The site on this Rhodobacterales phosphoribosyl-ATP pyrophosphatase posed a problem of mixed chemistry. Aromatic and aliphatic side chains lay among lysines, an arginine and several acids on a mostly helical surface, so a binder had to cover the greasy parts without stranding the charges beside them. The binder was a 117-residue nanobody. All structures and binding effects described here were computed, and none were measured.

Target sequence: MKIDDLFQVVEDRAKSDPELSWTAQLLSQGSDKCAEKFGEEAIEIIIEAAKKNKAGLIREAADLLYHFVVMLHSNGVKLSDITDELESRKSKSGIEEKKSRIAQ

Starting nanobody: QVQLAESGGGLVQPGGSLRLSCSASGGFSRDDLVGWYRQAPGKQRELVASIVNINTVTTNYADSVKGRFTISRDNVEKRVYLEMNNLKPEDTAVYYCNAQRPLGEYWGQGTQVTVSS

Numbering runs sequentially along each chain and follows no antibody scheme. At the start, the binder's Asp31, Leu33, Ile54 and Pro102 surrounded target Trp22. Framework Tyr37 and Leu47 lay on target Leu20, CDR2 reached target Gln25 and Gln29, and the tip of CDR3 met target Tyr66. Each variant was compared with the parent, the best design up to that point.

Consider serine 50 to glycine, asparagine 55 to lysine and proline 102 to isoleucine. Predicted affinity fell far below the parent's, and the edits were dropped. In CDR2, Ser50 had only grazed target Glu19, while Asn55 had hydrogen-bonded to target Gln29 and touched Lys33. In CDR3, Pro102 had rested on target Trp22 and Tyr66. A lysine near Lys33 may have been repelled, but no reliable pose emerged to test that idea.

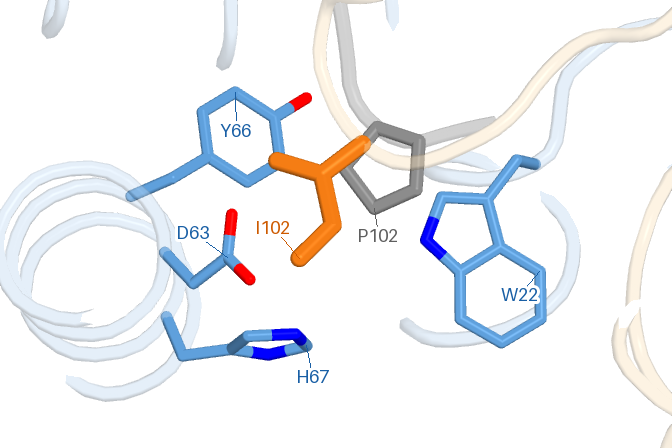
Proline 102 to isoleucine near target Trp22 and Tyr66, with the old side chain gray, the new one orange and target residues blue. Throughout, dashed lines are the polar contacts of just the one model drawn; the discussion ignores those that don't recur across predictions.

Through asparagine 55 to tryptophan and leucine 103 to glutamate, the binder lost a great deal of predicted affinity, and the parent stood. The variant could not be placed with confidence. One edit put a bulky ring where a small amide had bonded to target Gln29. The other put a charge where a leucine in CDR3 had covered target Leu6 and Tyr66. Either could have been costly.

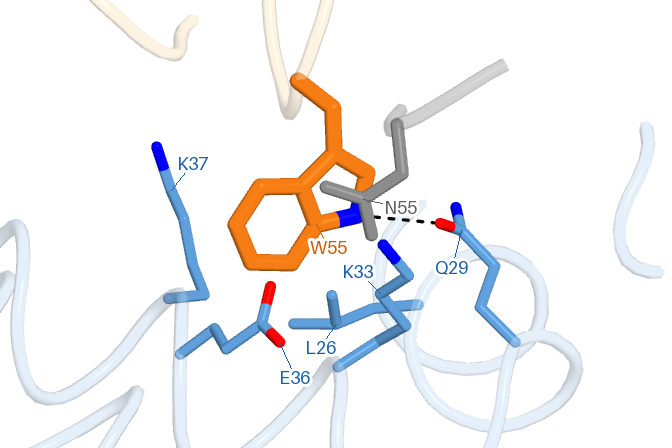
Asparagine 55 to tryptophan near target Gln29, Lys33 and Glu36.

With aspartate 31 to threonine and leucine 103 to tyrosine, the binder appeared to bind less tightly in the model, and neither edit was kept. Asp31, in CDR1, had formed a salt bridge with target Lys37 and a backbone hydrogen bond with Trp22. Threonine could not supply that charge, a plausible liability, though the uncertain pose left the tyrosine's role unknown.

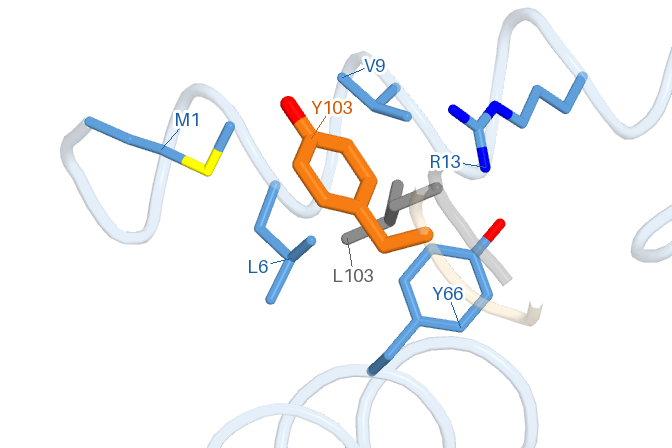
Leucine 103 to tyrosine near target Leu6, Val9 and Tyr66.

For threonine 58 to isoleucine with proline 102 to alanine, the predicted effect on binding was favorable, and this variant became the parent. Position 58, in CDR2, remained at the fringe, brushing target Gln29 as well as Gln25. Ala102 kept target Tyr66 but left Trp22, which the binder's Arg101 now touched. Binder Ile54 gained target Lys33, although it and Asn55 each lost a hydrogen bond to Gln29. Removing proline's constraint may have let CDR3 resettle, but neither edit was tested alone.

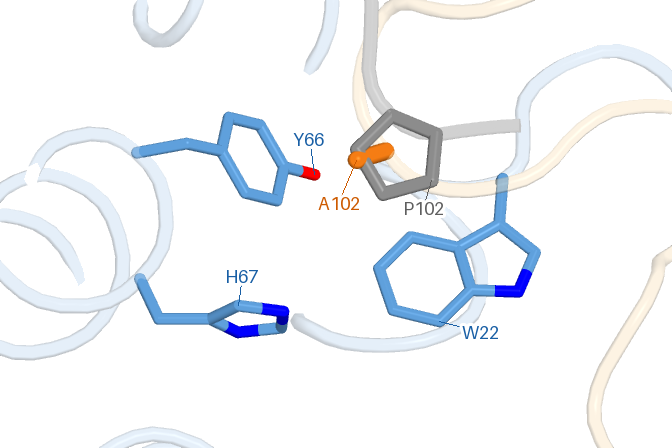
Proline 102 to alanine near target Trp22, Tyr66 and His67.

The variant with asparagine 55 to lysine, glutamine 100 to serine and leucine 103 to aspartate was expected to bind far less tightly than the parent and was discarded. It had no dependable pose. In the parent, Gln100 of CDR3 bonded to the backbone of target Leu20 and Trp22, a reach that serine probably lacked. Leu103 now lay against target Met1, Val9, Arg13 and Tyr66, a largely nonpolar patch that seemed ill suited to aspartate despite the arginine.

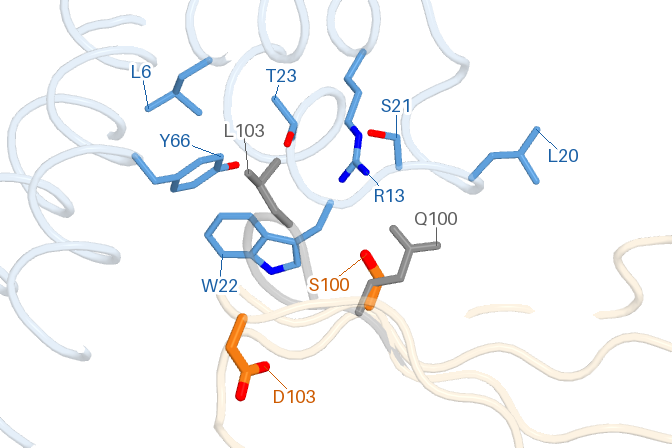
Leucine 103 to aspartate and glutamine 100 to serine, laid onto the earlier design's pose near target Arg13, Leu20, Trp22 and Tyr66.

With leucine 33 to methionine and leucine 103 to isoleucine, the binder ranked below the parent in predicted binding, so the parent stayed. Met33, in CDR1, kept target Ser21 and Trp22 and added Glu19. Ile103 kept target Met1, Val9 and Tyr66, exchanging packing on Arg13 for a backbone hydrogen bond. Binder Ala102 also bonded to Arg13, and Gln100 replaced Arg101 against Trp22. These modest exchanges did not explain the decline.

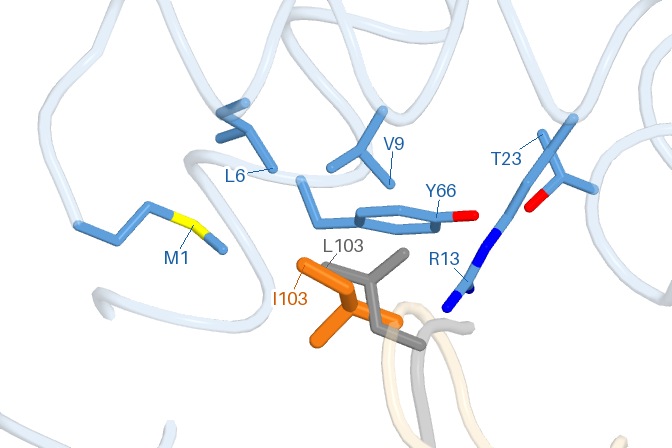
Leucine 103 to isoleucine near target Met1, Val9, Arg13 and Tyr66.

Consider isoleucine 54 to phenylalanine with leucine 103 to isoleucine. Predicted affinity was essentially unchanged, and the parent was retained. Phe54 still covered target Trp22, Gln25 and Leu26, but left Gln29 and met Lys33 through a backbone hydrogen bond. Ile103 behaved as before, and Arg101 again came off Trp22. The binder's Arg30 gained a salt bridge to target Glu40 while approaching the like-charged Lys37, so gains and losses may have cancelled.

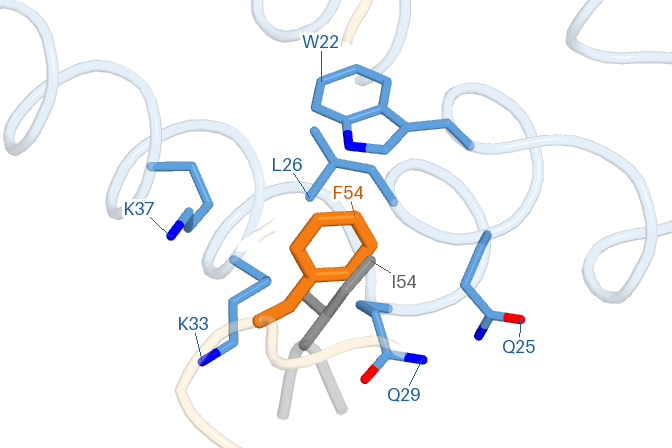
Isoleucine 54 to phenylalanine near target Trp22, Gln25, Leu26 and Lys33.

Through leucine 103 to isoleucine and glycine 104 to aspartate, the CDR3 loop was modified while predicted affinity held steady. The edits were not adopted. Gly104 had made no lasting contact, and Asp104 only skimmed target Arg13, with no salt bridge despite their opposite charges. Ile103 repeated its backbone bond to Arg13, and the binder's Arg101 again lost target Trp22.

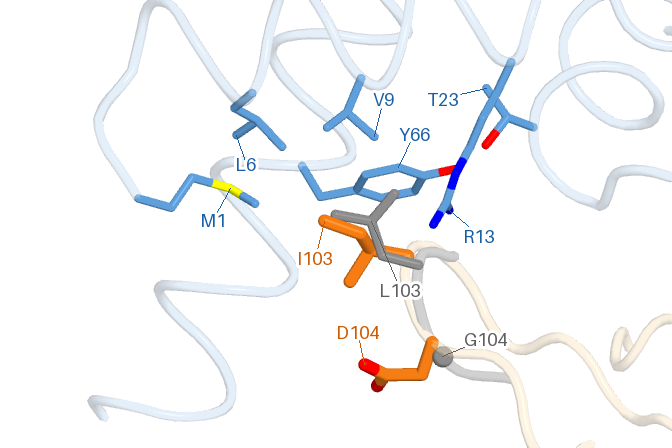
Leucine 103 to isoleucine and glycine 104 to aspartate near target Arg13 and Tyr66.

With serine 50 to threonine and arginine 101 to methionine, the modelled binder appeared to bind far less tightly and was set aside. Ser50 had scarcely met target Glu19, whereas Arg101 had lain against Trp22, with the target's Glu41 and Asp63 nearby. Methionine preserved length but removed a charge suited to those neighbors. Without a trustworthy pose, the added branch at position 50 also remained a suspect.

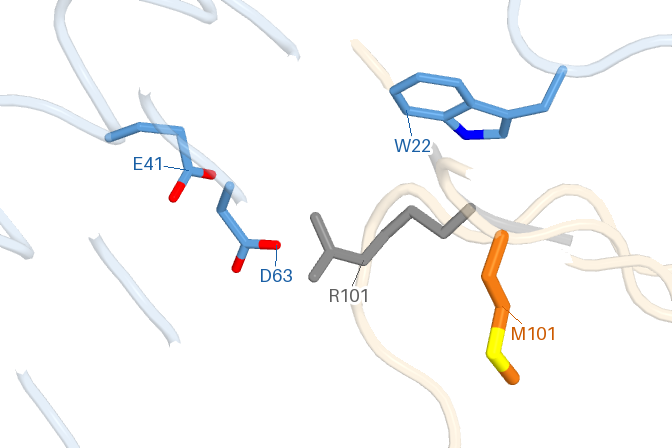
Arginine 101 to methionine near target Trp22, Glu41 and Asp63.

For isoleucine 54 to valine with arginine 101 to lysine, the predicted effect was strongly unfavorable, and the parent remained. Again the pose was unresolved. Valine offered less surface to the target patch around Trp22 and Leu26. Lysine kept the charge but lacked arginine's flat guanidinium group, which can stack on aromatic rings. If position 101 drove both this loss and the preceding one, charge alone was insufficient there.

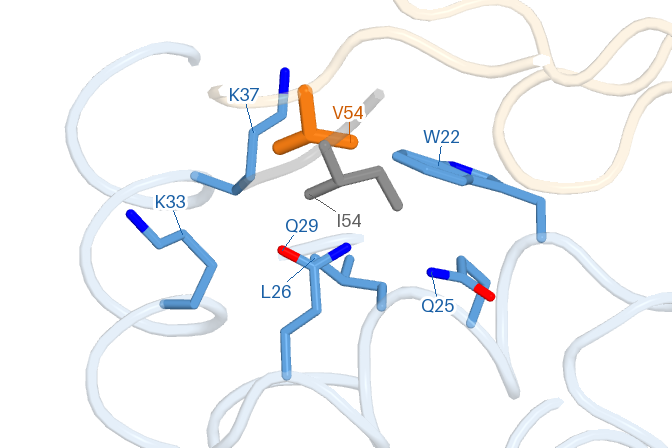
Isoleucine 54 to valine near target Trp22, Gln25 and Leu26.

The variant with leucine 33 to methionine and isoleucine 54 to phenylalanine was expected to bind more tightly, and it became the parent. Met33 exchanged target Ser21 for Glu19 while holding Trp22. Phe54 covered target Trp22, Gln25, Leu26 and Lys33, with a backbone bond to Lys33. Binder Arg30 paired with target Glu40, though Arg30 and Asp31 each approached a like charge and Val52 left target Gln25. Neither edit had brought a gain alongside Ile103. Here they may have fitted together around Trp22, or benefited from Arg101 staying on that ring.

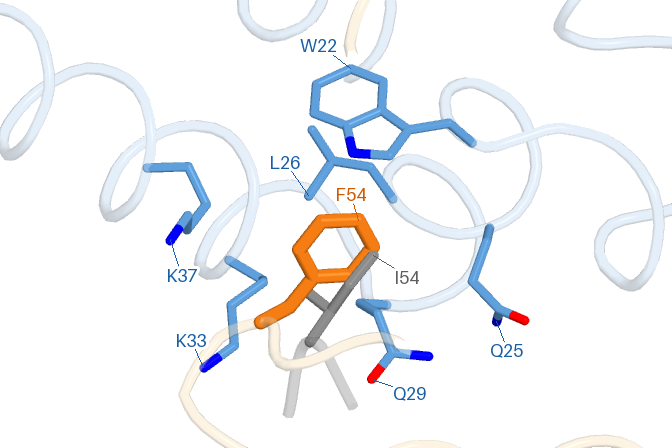
Isoleucine 54 to phenylalanine near target Trp22, Leu26 and Lys33.

With aspartate 32 to alanine, leucine 103 to isoleucine and glycine 104 to aspartate, the binder ranked above the parent in predicted binding, and all three edits were carried forward. Asp32, in CDR1, had lacked a steady partner, while Ala32 lightly touched target Trp22. Ile103 kept target Met1 and Tyr66, lost Val9 and bonded to Arg13 through the backbone. Asp104 merely grazed Arg13. Binder Ala102 gained Trp22, and Arg30 lost its salt bridge. The CDR3 pair had been neutral earlier, which suggested a benefit from removing the unpaired acid, but the parent had also changed.

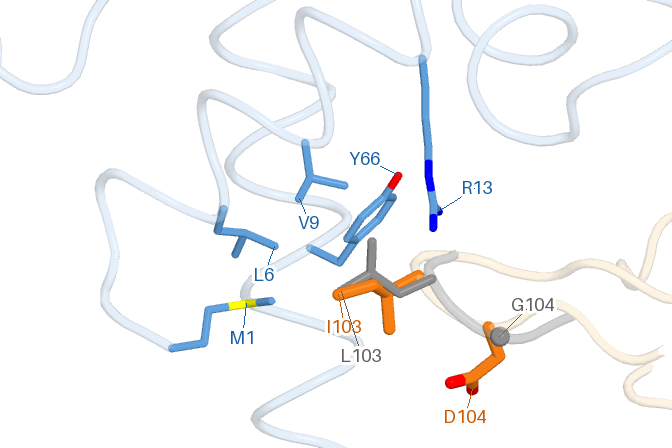
Leucine 103 to isoleucine and glycine 104 to aspartate near target Met1, Arg13 and Tyr66.

Consider arginine 30 to isoleucine with alanine 102 to leucine. Predicted affinity was neither raised nor lowered, and the parent was kept. Neither residue at position 30 held a stable contact. Leu102 retained alanine's contacts with target Arg13, Trp22 and Tyr66 and extended to Asp63 and His67. There was evidently room, but laying hydrocarbon against those polar groups may have earned little.

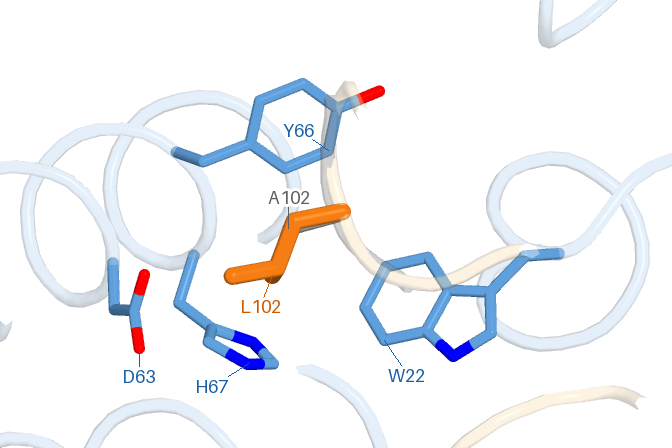
Alanine 102 to leucine near target Trp22, Asp63, Tyr66 and His67.

Through methionine 33 to asparagine, glutamine 100 to methionine and alanine 102 to histidine, predicted affinity fell, and the variant was dropped. Asn33 lost target Glu19 and only brushed Trp22. Met100 leaned on target Leu20 but could not make glutamine's hydrogen bonds to the target backbone. His102 added packing on target Asp63 and His67 and a hydrogen bond to His67. The losses around Trp22 probably outweighed those additions.

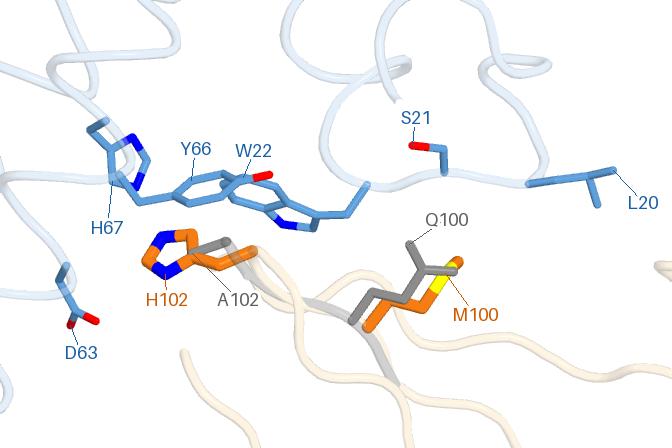
Alanine 102 to histidine and glutamine 100 to methionine near target Leu20, Trp22 and His67.

With asparagine 55 to aspartate, alanine 102 to valine and isoleucine 103 to tyrosine, the modelled binder appeared to bind about as tightly as the parent, which stayed in place. Asn55 had by now been hydrogen-bonding to target Glu36 and Glu40. Asp55 gained a salt bridge to Lys33 but faced both acids, while binder Phe54 lost its bond to Lys33. Val102 added target Asp63, and Tyr103 added Leu6 and Val9. Extra packing may have offset repulsion. Tyrosine was tolerated at 103 here, so it was not necessarily the cause of the earlier loss with Thr31.

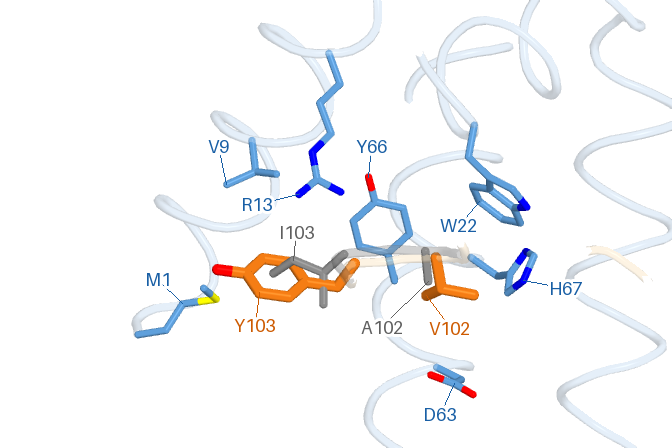
Alanine 102 to valine and isoleucine 103 to tyrosine near target Val9, Asp63 and Tyr66.

For serine 50 to phenylalanine, phenylalanine 54 to leucine and isoleucine 58 to phenylalanine, the predicted effect was unfavorable, and none was kept. Phe50 pressed on target Glu19, where binder Asn60 switched from packing to a hydrogen bond. Leu54 kept the target's Trp22 patch and reached Gln29 and Lys37, but lost the backbone bond to Lys33. Phe58 only skimmed target Gln25 and Gln29, against which Ile58 had settled. The two new rings may have been too bulky for this polar edge.

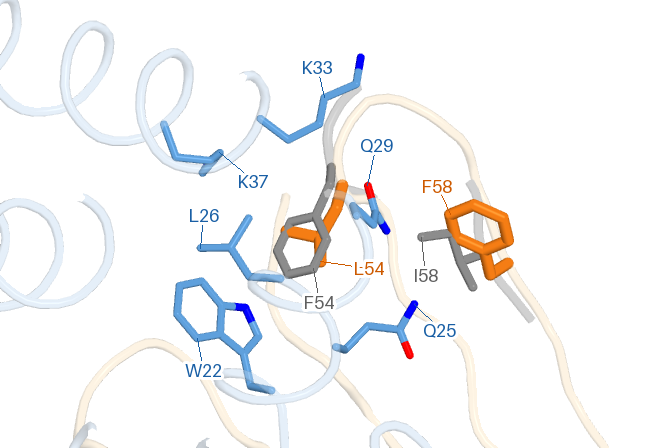
Phenylalanine 54 to leucine and isoleucine 58 to phenylalanine near target Trp22, Gln25 and Gln29.

The best design therefore carried Ala32, Met33, Phe54, Ile58, Ala102, Ile103 and Asp104. It had a confidently modelled interface and was predicted to bind far better than the starting nanobody.

Final nanobody: QVQLAESGGGLVQPGGSLRLSCSASGGFSRDAMVGWYRQAPGKQRELVASIVNFNTVITNYADSVKGRFTISRDNVEKRVYLEMNNLKPEDTAVYYCNAQRAIDEYWGQGTQVTVSS

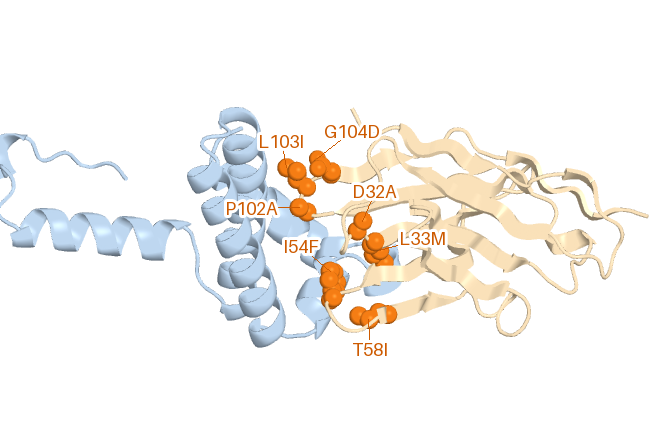
The whole final complex, with the target pale blue, the binder pale orange and side chains that differ from the start as orange spheres.

The predictions favored a binder that enclosed target Trp22, though edits always came in groups and preferences at single positions remain inferences. The enclosure used methionine at binder position 33, phenylalanine at 54 and arginine at 101, which also formed salt bridges with target Glu41 and Asp63. Gln100 supplied hydrogen bonds to the target backbone, Asp31 paired with target Lys37, and framework Tyr37 and Leu47 covered target Leu20. Toward target Tyr66, alanine sufficed at 102, and 103 suited a hydrophobic side chain, with both backbones bonding to target Arg13. The polar edge suited a neutral amide at 55 and an aliphatic residue at 58.

The changes to avoid, on these predictions, were acids at 103, lysine or tryptophan at 55, and replacement of Asp31, Ser50, Gln100 or Arg101, all of which appeared only in variants that lost ground. Larger side chains at 102 reached more of the target but came with no predicted gain.